Student: The target is TcaR, the teicoplanin resistance operon transcriptional regulator from Ferroglobus.

Target sequence: MFIIIQHPFKFLQTVNKFTMEKLKKLMKPSNIKILFLLESGEKRWSELEKSLNKKQVSESLKELIDLRLVRAEERTRGLKTYKVYSLTKKGKALVKELKTILKILEDE

Starting nanobody, numbered sequentially along its chain: QVQLVESGGGLVQAGGSLRLSCAASERDFDLYVMGWFRQAPGKEREFVAAIRWSGRRTDYADSVKGRFTISRDNNKNTISLQMNSLKPEDTAVYYCAAMFPFFSAGNQHNYTHWGQGTQVTVSS

This is the structural model for those sequences.
């Protein structure tokens, strides 16, 4: 497929600037781990701490929420409220593509 | 939604053999580490064996090394656990599970997909 771009310098500069910063954050190992832990459904902070330490969970959730890949929601059980974390639609789409990339890198 | 279904459990005499199978219903499990866990009554679930998607790297709990062999058939989307020289201590519900490969295979909390389990009973 041929696509004609009238302003290639601006397009390339925009992709380089924003995409590379997002990729750098995304590719942090704890961020990748959180994304894949959430593939099976929403989880509480305490469930994530079973797989990652407190610092990793805290930093990764903040960054992934900032990237709009993860969302926090409140749940009510009786008189108590608690937070759960889940993949956004964008996060689910990204995990699908990450699986493809990892399959290529790990396949022998 | 992926489903893992175990089969091959049953009653066997001590010293005997049994072969468990785990089939995935749908999904590309090529990326996943597949594992077996077991839980005896009143005990915590424990790691038994795991195999990576390549089929060349396996991990075993010390209690089953040399007696159990995990194998994978990517064409049939199944894994198997060959259990030889069975002991009464191997009596448990055996669970098939899957996790993404960046985690430790021995930590059950890293596994995001679980089967419903199959009973193995070893009589003395």
């Amino acid at each position: 497929m041929f696509i004609i771009i009238q302003h290639p310098f601006k397009f390339l500069q925009t992709v380089n600037k924003f995409t590379m910063e997002k990729l750098k954050k995304l590719m942090k190992p704890s961020n990748i781990k959180i994304l894949f832990l959430l593939e099976s459904g929403e989880k509480r902070w305490s469930e994530l701490e079973k797989s990652l330490n407190k610092k990793q969970v805290s930093e990764s959730l903040k960054e992934l929420i900032d990237l709009r890949l993860v969302r926090a929601e409140e749940r009510t059980r009786g008189l108590k409220t608690y937070k759960v974390y889940s993949l956004t639609k964008k996060g689910k789409a990204l995990v699908k593509e990450l699986k493809t990339i990892l399959k290529i890198l790990e396949d022998e | 939604q992926v489903q893992l279904v175990e089969s091959g459990g049953g009653l066997v005499q001590a010293g005997g053999s049994l072969r468990l199978s785990c089939a995935a219903s749908e999904r590309d499990f090529d990326l996943y580490v597949m594992g077996w866990f077991r839980q005896a009554p009143g005990k915590e679930r424990e790691f038994v064996a795991a195999i990576r998607w390549s089929g060349r790297r396996t991990d075993y709990a010390d209690s089953v090394k040399g007696r159990f062999t995990i194998s994978r058939d990517n064409n049939k989307n199944t894994i198997s656990l060959q259990m030889n020289s069975l002991k009464p201590e191997d009596t448990a519900v055996y669970y098939c599970a899957a996790m993404f490969p960046f985690f430790s295979a021995g930590n059950q909390h890293n596994y995001t997909h679980w089967g419903q389990g199959t009973q193995v009973t070893v009589s003395s």

Tutor: All structures here are modeled, so every effect on binding is a prediction rather than a measurement.

Student: What happens in the first round, with R27T and F103Y in the binder?

Tutor: Computed binding goes down, so the starting design stays. R27 in CDR1 has no stable contact, while F103 in CDR3 rests against target K33 and L37. A hydroxyl may suit that greasy surface poorly, but the variant cannot be placed reliably, so the cause is uncertain.

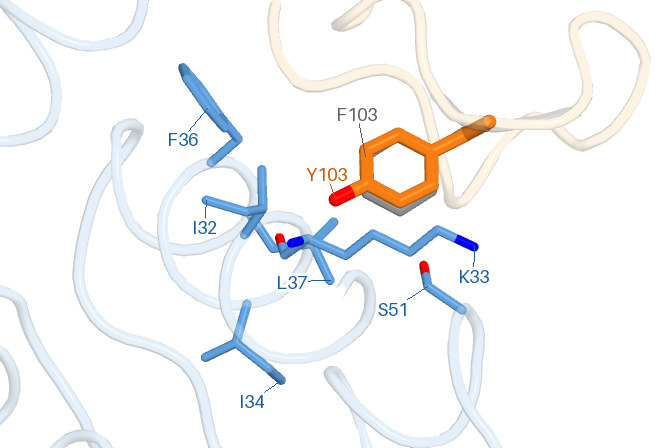
F103Y laid onto the earlier design's pose near target K33, L37 and S51, with the old side chain gray, the new one orange and target residues blue. Throughout, dashed lines are the polar contacts of just the one model drawn; the description keeps to bonds found in a majority of the models.

Student: What about W53R with R57I, both in CDR2?

Tutor: Computed binding goes up sharply, making this the best design so far. W53 lies against target E106, whereas R53 hydrogen-bonds to the backbone of target L102 and L105 and touches D107. I57 meets target E108, where R57 had no lasting contact. Arginine plausibly suits this acidic end of the chain, though the two changes share the credit.

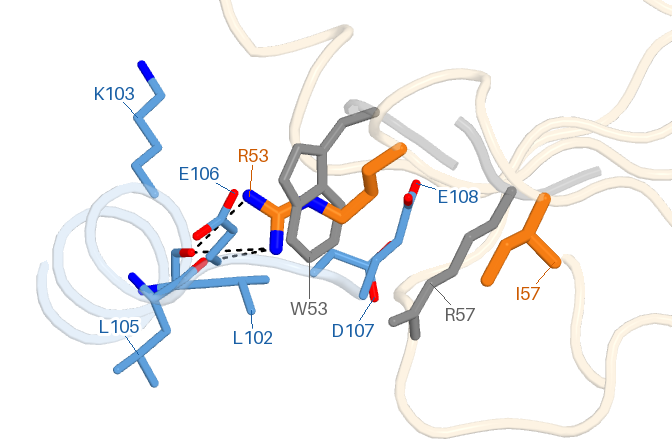
W53R and R57I with target L102, L105, D107 and E108.

Student: Building on that, how do Y32W and R52M fare?

Tutor: They are predicted to be harmful and are dropped. Y32 in CDR1 grazes target E39 and K99, and W32 grazes only E39. M52 in CDR2 brushes target E108, while R52 also reached D107. Removing a positive charge near those acids may matter, and binder R53 loses its bond to target L105.

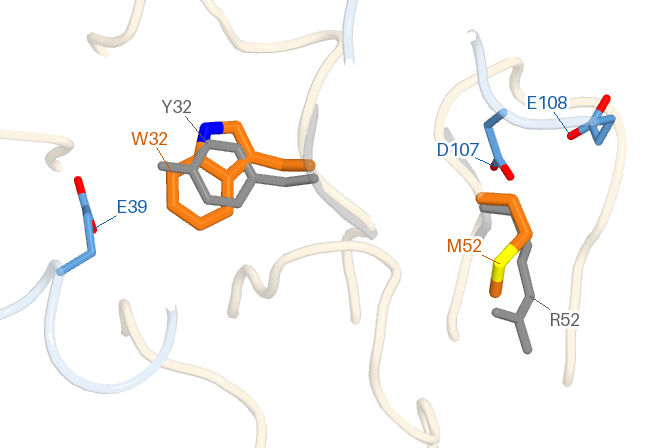
R52M and Y32W with target E39, D107 and E108.

Student: And L31F with F102P?

Tutor: That pair is predicted to be severely damaging. In CDR1, F31 keeps leucine's contacts with target K99, L102 and K103 and adds F36. In CDR3, however, P102 gives up the phenylalanine's whole patch on target I32, K33, F36 and L102, and binder R53 loses its backbone bonds. Lost hydrophobic packing is a likely contributor, though L31F may also cost something.

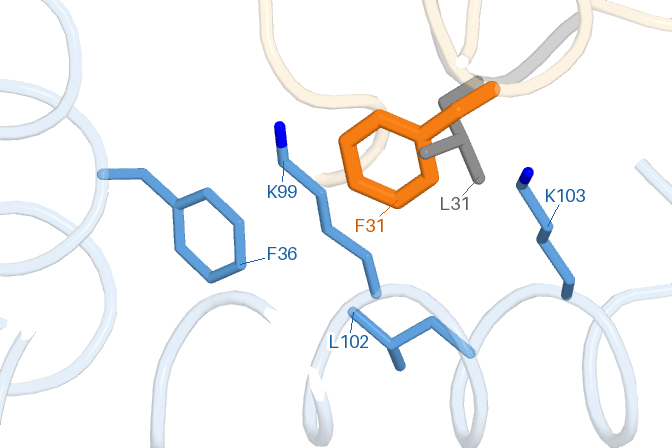
L31F with target F36, K99, L102 and K103.

Student: What do F100V and F103Y do in CDR3?

Tutor: Computed binding goes down. F100 spans target F36, E39 and K99, but the smaller valine reaches only F36. Y103 gains a hydrogen bond to the backbone of target P29 and leaves L37, while binder R53 loses its backbone bonds. The new bond apparently cannot make up for those losses.

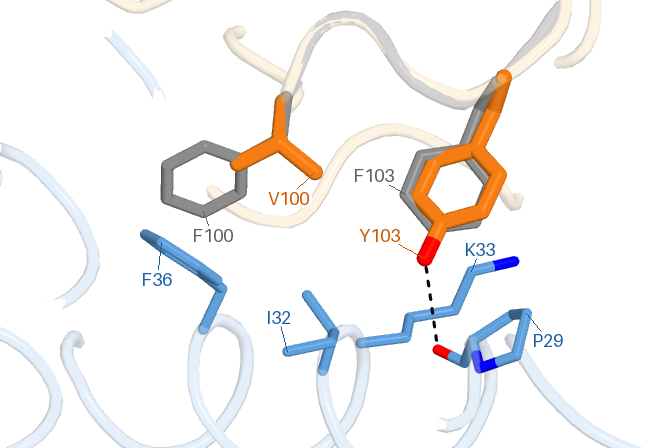
F103Y and F100V, with the old binder laid onto the new pose, near target P29, I32, K33 and F36.

Student: Next come L31E and G55K.

Tutor: Together they are predicted to be very harmful, and no dependable pose emerges. L31 sits against target K99, L102 and K103, while G55 in CDR2 only skims E108. Both new charges look complementary, but glutamate sacrifices a hydrophobic side chain and replacing glycine may strain the loop. Either explanation is tentative.

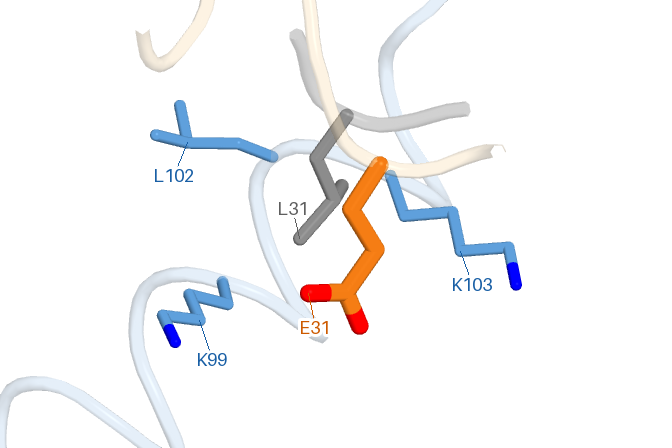
L31E with target K99, L102 and K103.

Student: How about D28Y and T112Y?

Tutor: Computed binding goes down steeply. D28 in CDR1 forms a salt bridge with target K103, and T112 in CDR3 nestles against target L37. Tyrosines would remove that charge pair and might crowd L37, but the variant's position is too uncertain to tell.

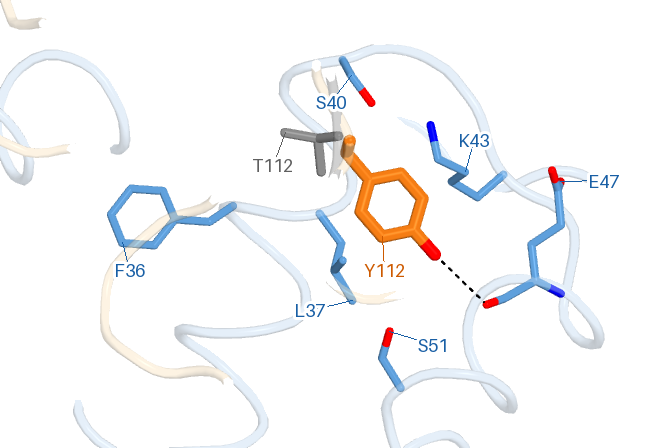
T112Y with target F36, L37, S40 and S51.

Student: What is the outcome for F100Y with H113R?

Tutor: They are predicted to be advantageous, and both join the best design so far. Y100 keeps the ring's packing on target F36, E39 and K99 and adds hydrogen bonds to the last two. Also in CDR3, R113 turns histidine's hydrogen bond with target E39 into a salt bridge. Both seem well matched to the charged rim of this hydrophobic patch.

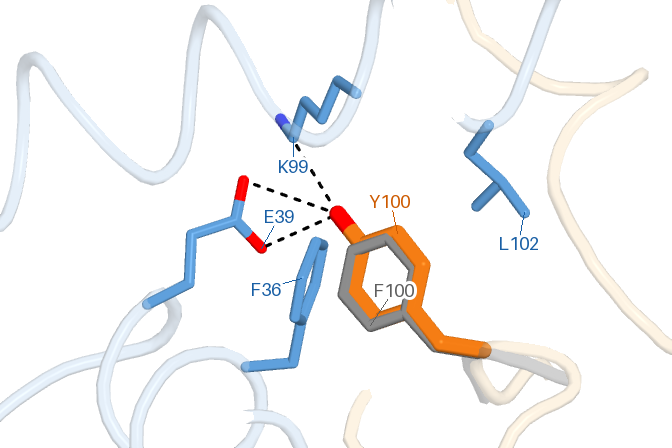
F100Y with target F36, E39, K99 and L102.

Student: From there, what happens with R53S and R113H?

Tutor: Computed binding goes down a long way, so both arginines stay. S53 merely grazes target E106, losing the bond to the L102 backbone and the contact with D107. H113 brushes target S40 and makes no salt bridge to E39. Long, positive side chains seem valuable at these acidic sites, though their separate shares are unknown.

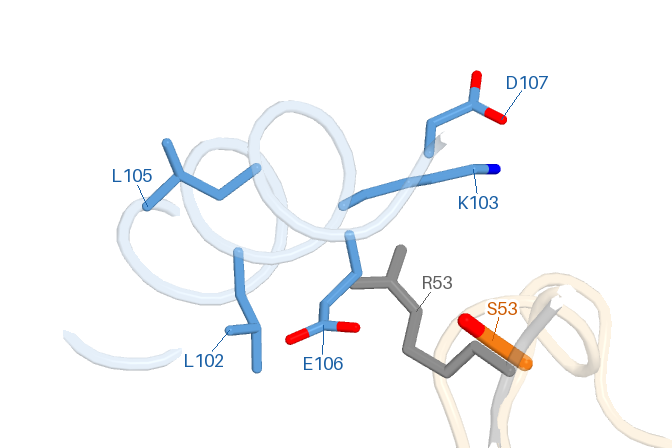
R53S with target L102, E106 and D107.

Student: And R52A with F103K?

Tutor: The pair is predicted to be highly damaging, with no trustworthy pose. In the best design so far, R52 forms a salt bridge with target E108, and F103 covers target K33 and L37. Alanine cannot pair with an acid, and lysine would bring like charge near K33, so either could be responsible.

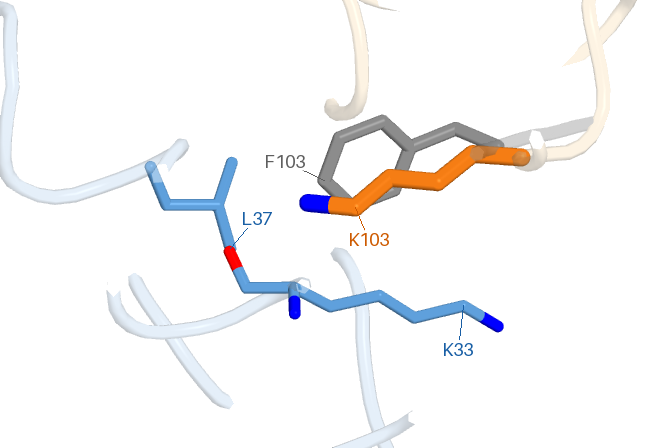
F103K laid onto the earlier design's pose near target K33 and L37.

Student: What about S54N and I57R in CDR2?

Tutor: They are predicted to be tolerated, with binding about unchanged, and are not kept. The backbone hydrogen bond from position 54 shifts from target D107 to E108, and R57 touches E108 more lightly than isoleucine does. This hints that I57 is dispensable and that W53R mattered more in the second round, although S54N complicates the comparison.

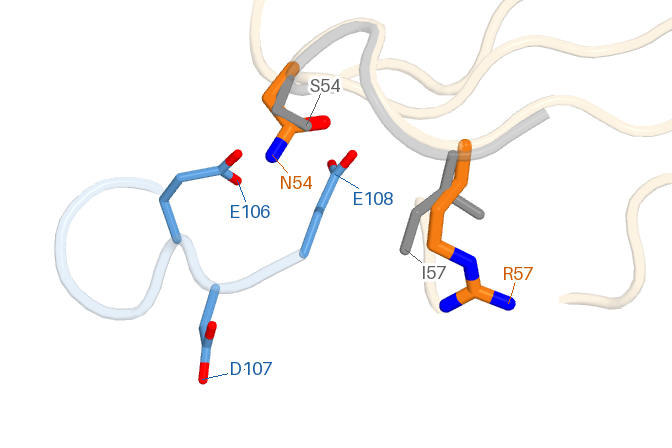
S54N and I57R with target E106, D107 and E108.

Student: How do I57E and N110T fare?

Tutor: Computed binding goes down. E57 scarcely reaches target E108, whose like charge may repel it. In CDR3, T110 still touches target S51 but lacks asparagine's hydrogen bond to it. Binder R53 also loses its bond to target L102, so several losses could contribute.

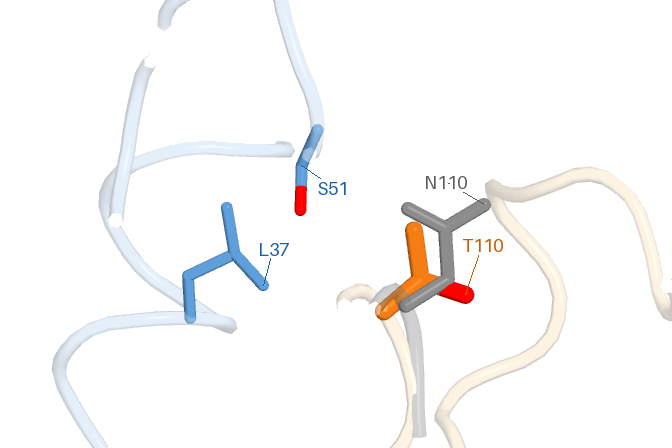
N110T with target L37 and S51.

Student: What do Y100F and F103W do?

Tutor: They are predicted to be harmful. F100 retains the packing but has no hydroxyl to bond with target E39 and K99. W103 touches target K33 and L37 just as phenylalanine does, so its extra bulk brings no evident gain. The missing hydrogen bonds are a plausible cause, though tryptophan may contribute.

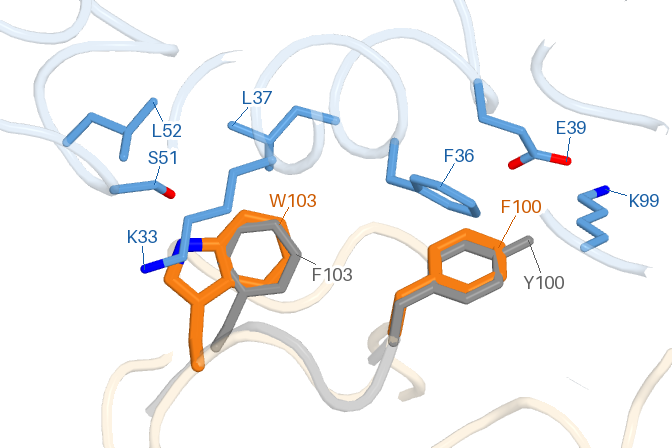
Y100F and F103W with target K33, F36, L37, E39 and K99.

Student: And L31F paired with R113H?

Tutor: Computed binding goes down heavily. F31 touches the same target residues as leucine, K99, L102 and K103, while H113 gives up the salt bridge to E39. Binder R53 and S54 also lose their hydrogen bonds near the target's tail. Each change has now appeared in two large drops, but neither has appeared alone.

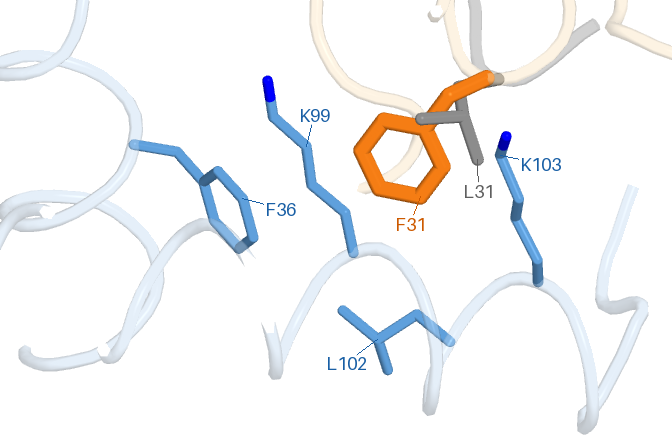
L31F with target F36, K99, L102 and K103.

Student: What does H109D do by itself?

Tutor: It is predicted to be damaging. This CDR3 residue lies against target K50 and bonds to S51 through its backbone, whether it is histidine or aspartate. No salt bridge to K50 appears, and binder S54 loses its bond to target D107. The local contacts do not explain the drop.

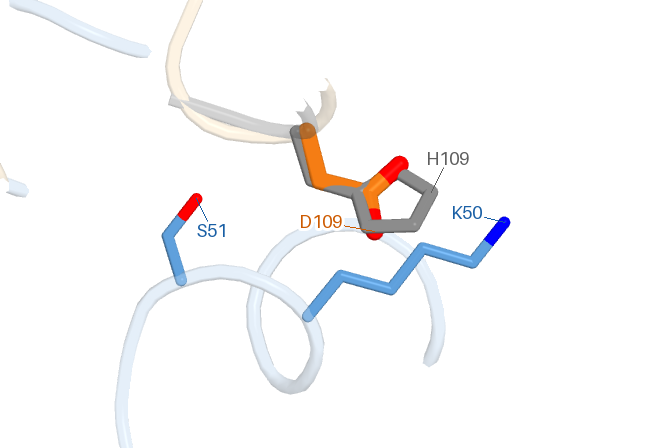
H109D with target K50 and S51.

Student: And N110D alone?

Tutor: Computed binding goes down here too. Aspartate keeps the hydrogen bond to target S51, so the contacts offer no explanation. The site may prefer a neutral amide of this size, since a charged group is costlier to pull out of water.

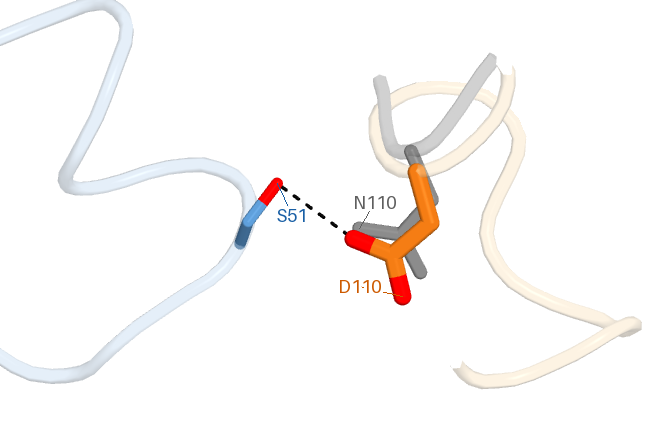
N110D with target S51.

Student: What happens with I57D and N110Q?

Tutor: They are predicted to be strongly harmful. D57 loses contact with target E108, again suggesting that an acid is unwelcome there. The longer Q110 bonds to the backbone of target S51, altering asparagine's arrangement. Binder R53 and S54 also lose their hold on target L102 and D107, so the cost may be spread across both loops.

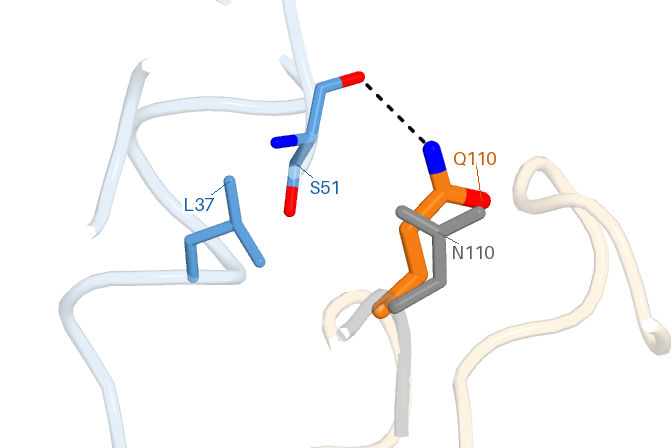
N110Q with target L37 and S51.

Student: How does Y100W fare?

Tutor: It is predicted to be helpful and is kept. Tryptophan still covers target F36, E39 and K99, but trades tyrosine's hydrogen bonds for one to the F36 backbone. Elsewhere, binder R56 gains a salt bridge to target E108, while binder D28 loses its bridge to K103 and S54 its bond to D107. This single change earns the credit, probably through a broader ring that still donates a hydrogen bond.

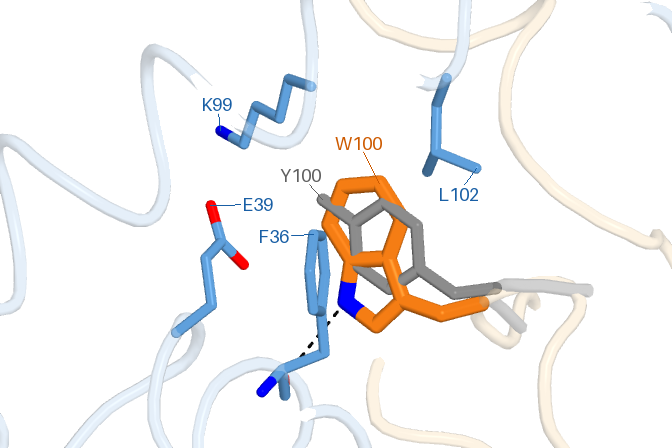
Y100W with target F36, E39, K99 and L102.

Student: Which design is best overall?

Tutor: That last one, carrying W53R, R57I, F100W and H113R. Its computed binding is far above the starting design's, and its interface is modeled with confidence.

Final sequence: QVQLVESGGGLVQAGGSLRLSCAASERDFDLYVMGWFRQAPGKEREFVAAIRRSGRITDYADSVKGRFTISRDNNKNTISLQMNSLKPEDTAVYYCAAMWPFFSAGNQHNYTRWGQGTQVTVSS

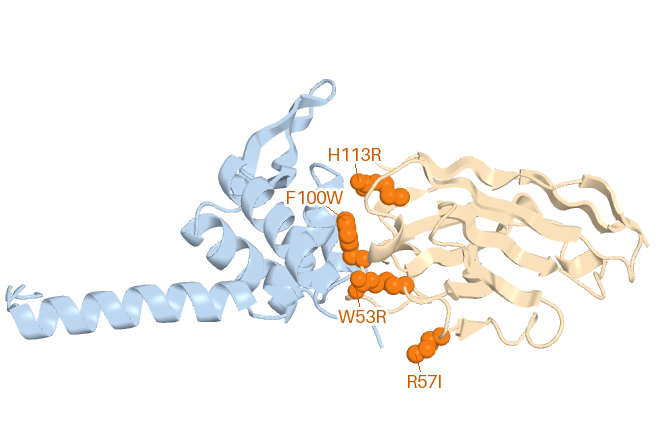
The final complex, with the target pale blue, the binder pale orange and side chains that differ from the start as orange spheres.

Student: So what does this target want from a binder?

Tutor: The predictions favor hydrophobic packing on its helices, with complementary charges around the edge. Binder position 100 does best with a large aromatic that donates a hydrogen bond, especially tryptophan against target F36. Binder F102 and F103 cover the patch around target I32, K33, F36 and L37, with binder L31 against target L102 and a compact T112 against L37.

For the target's acids, they favor arginine: binder R52, R53 and R56 toward the D107 and E108 tail, with R53 also bonding to the L102 backbone, and R113 toward E39. Binder D28 pairs with target K99, while binder H109 and N110 hold the edge at target K50 and S51.

They disfavor aspartate at binder 109 or 110, even when contacts survive. On the weaker evidence of paired changes, they also argue against acids at 57, shrinking 100, removing the arginines at 52, 53 or 113, and replacing L31, F102 or F103.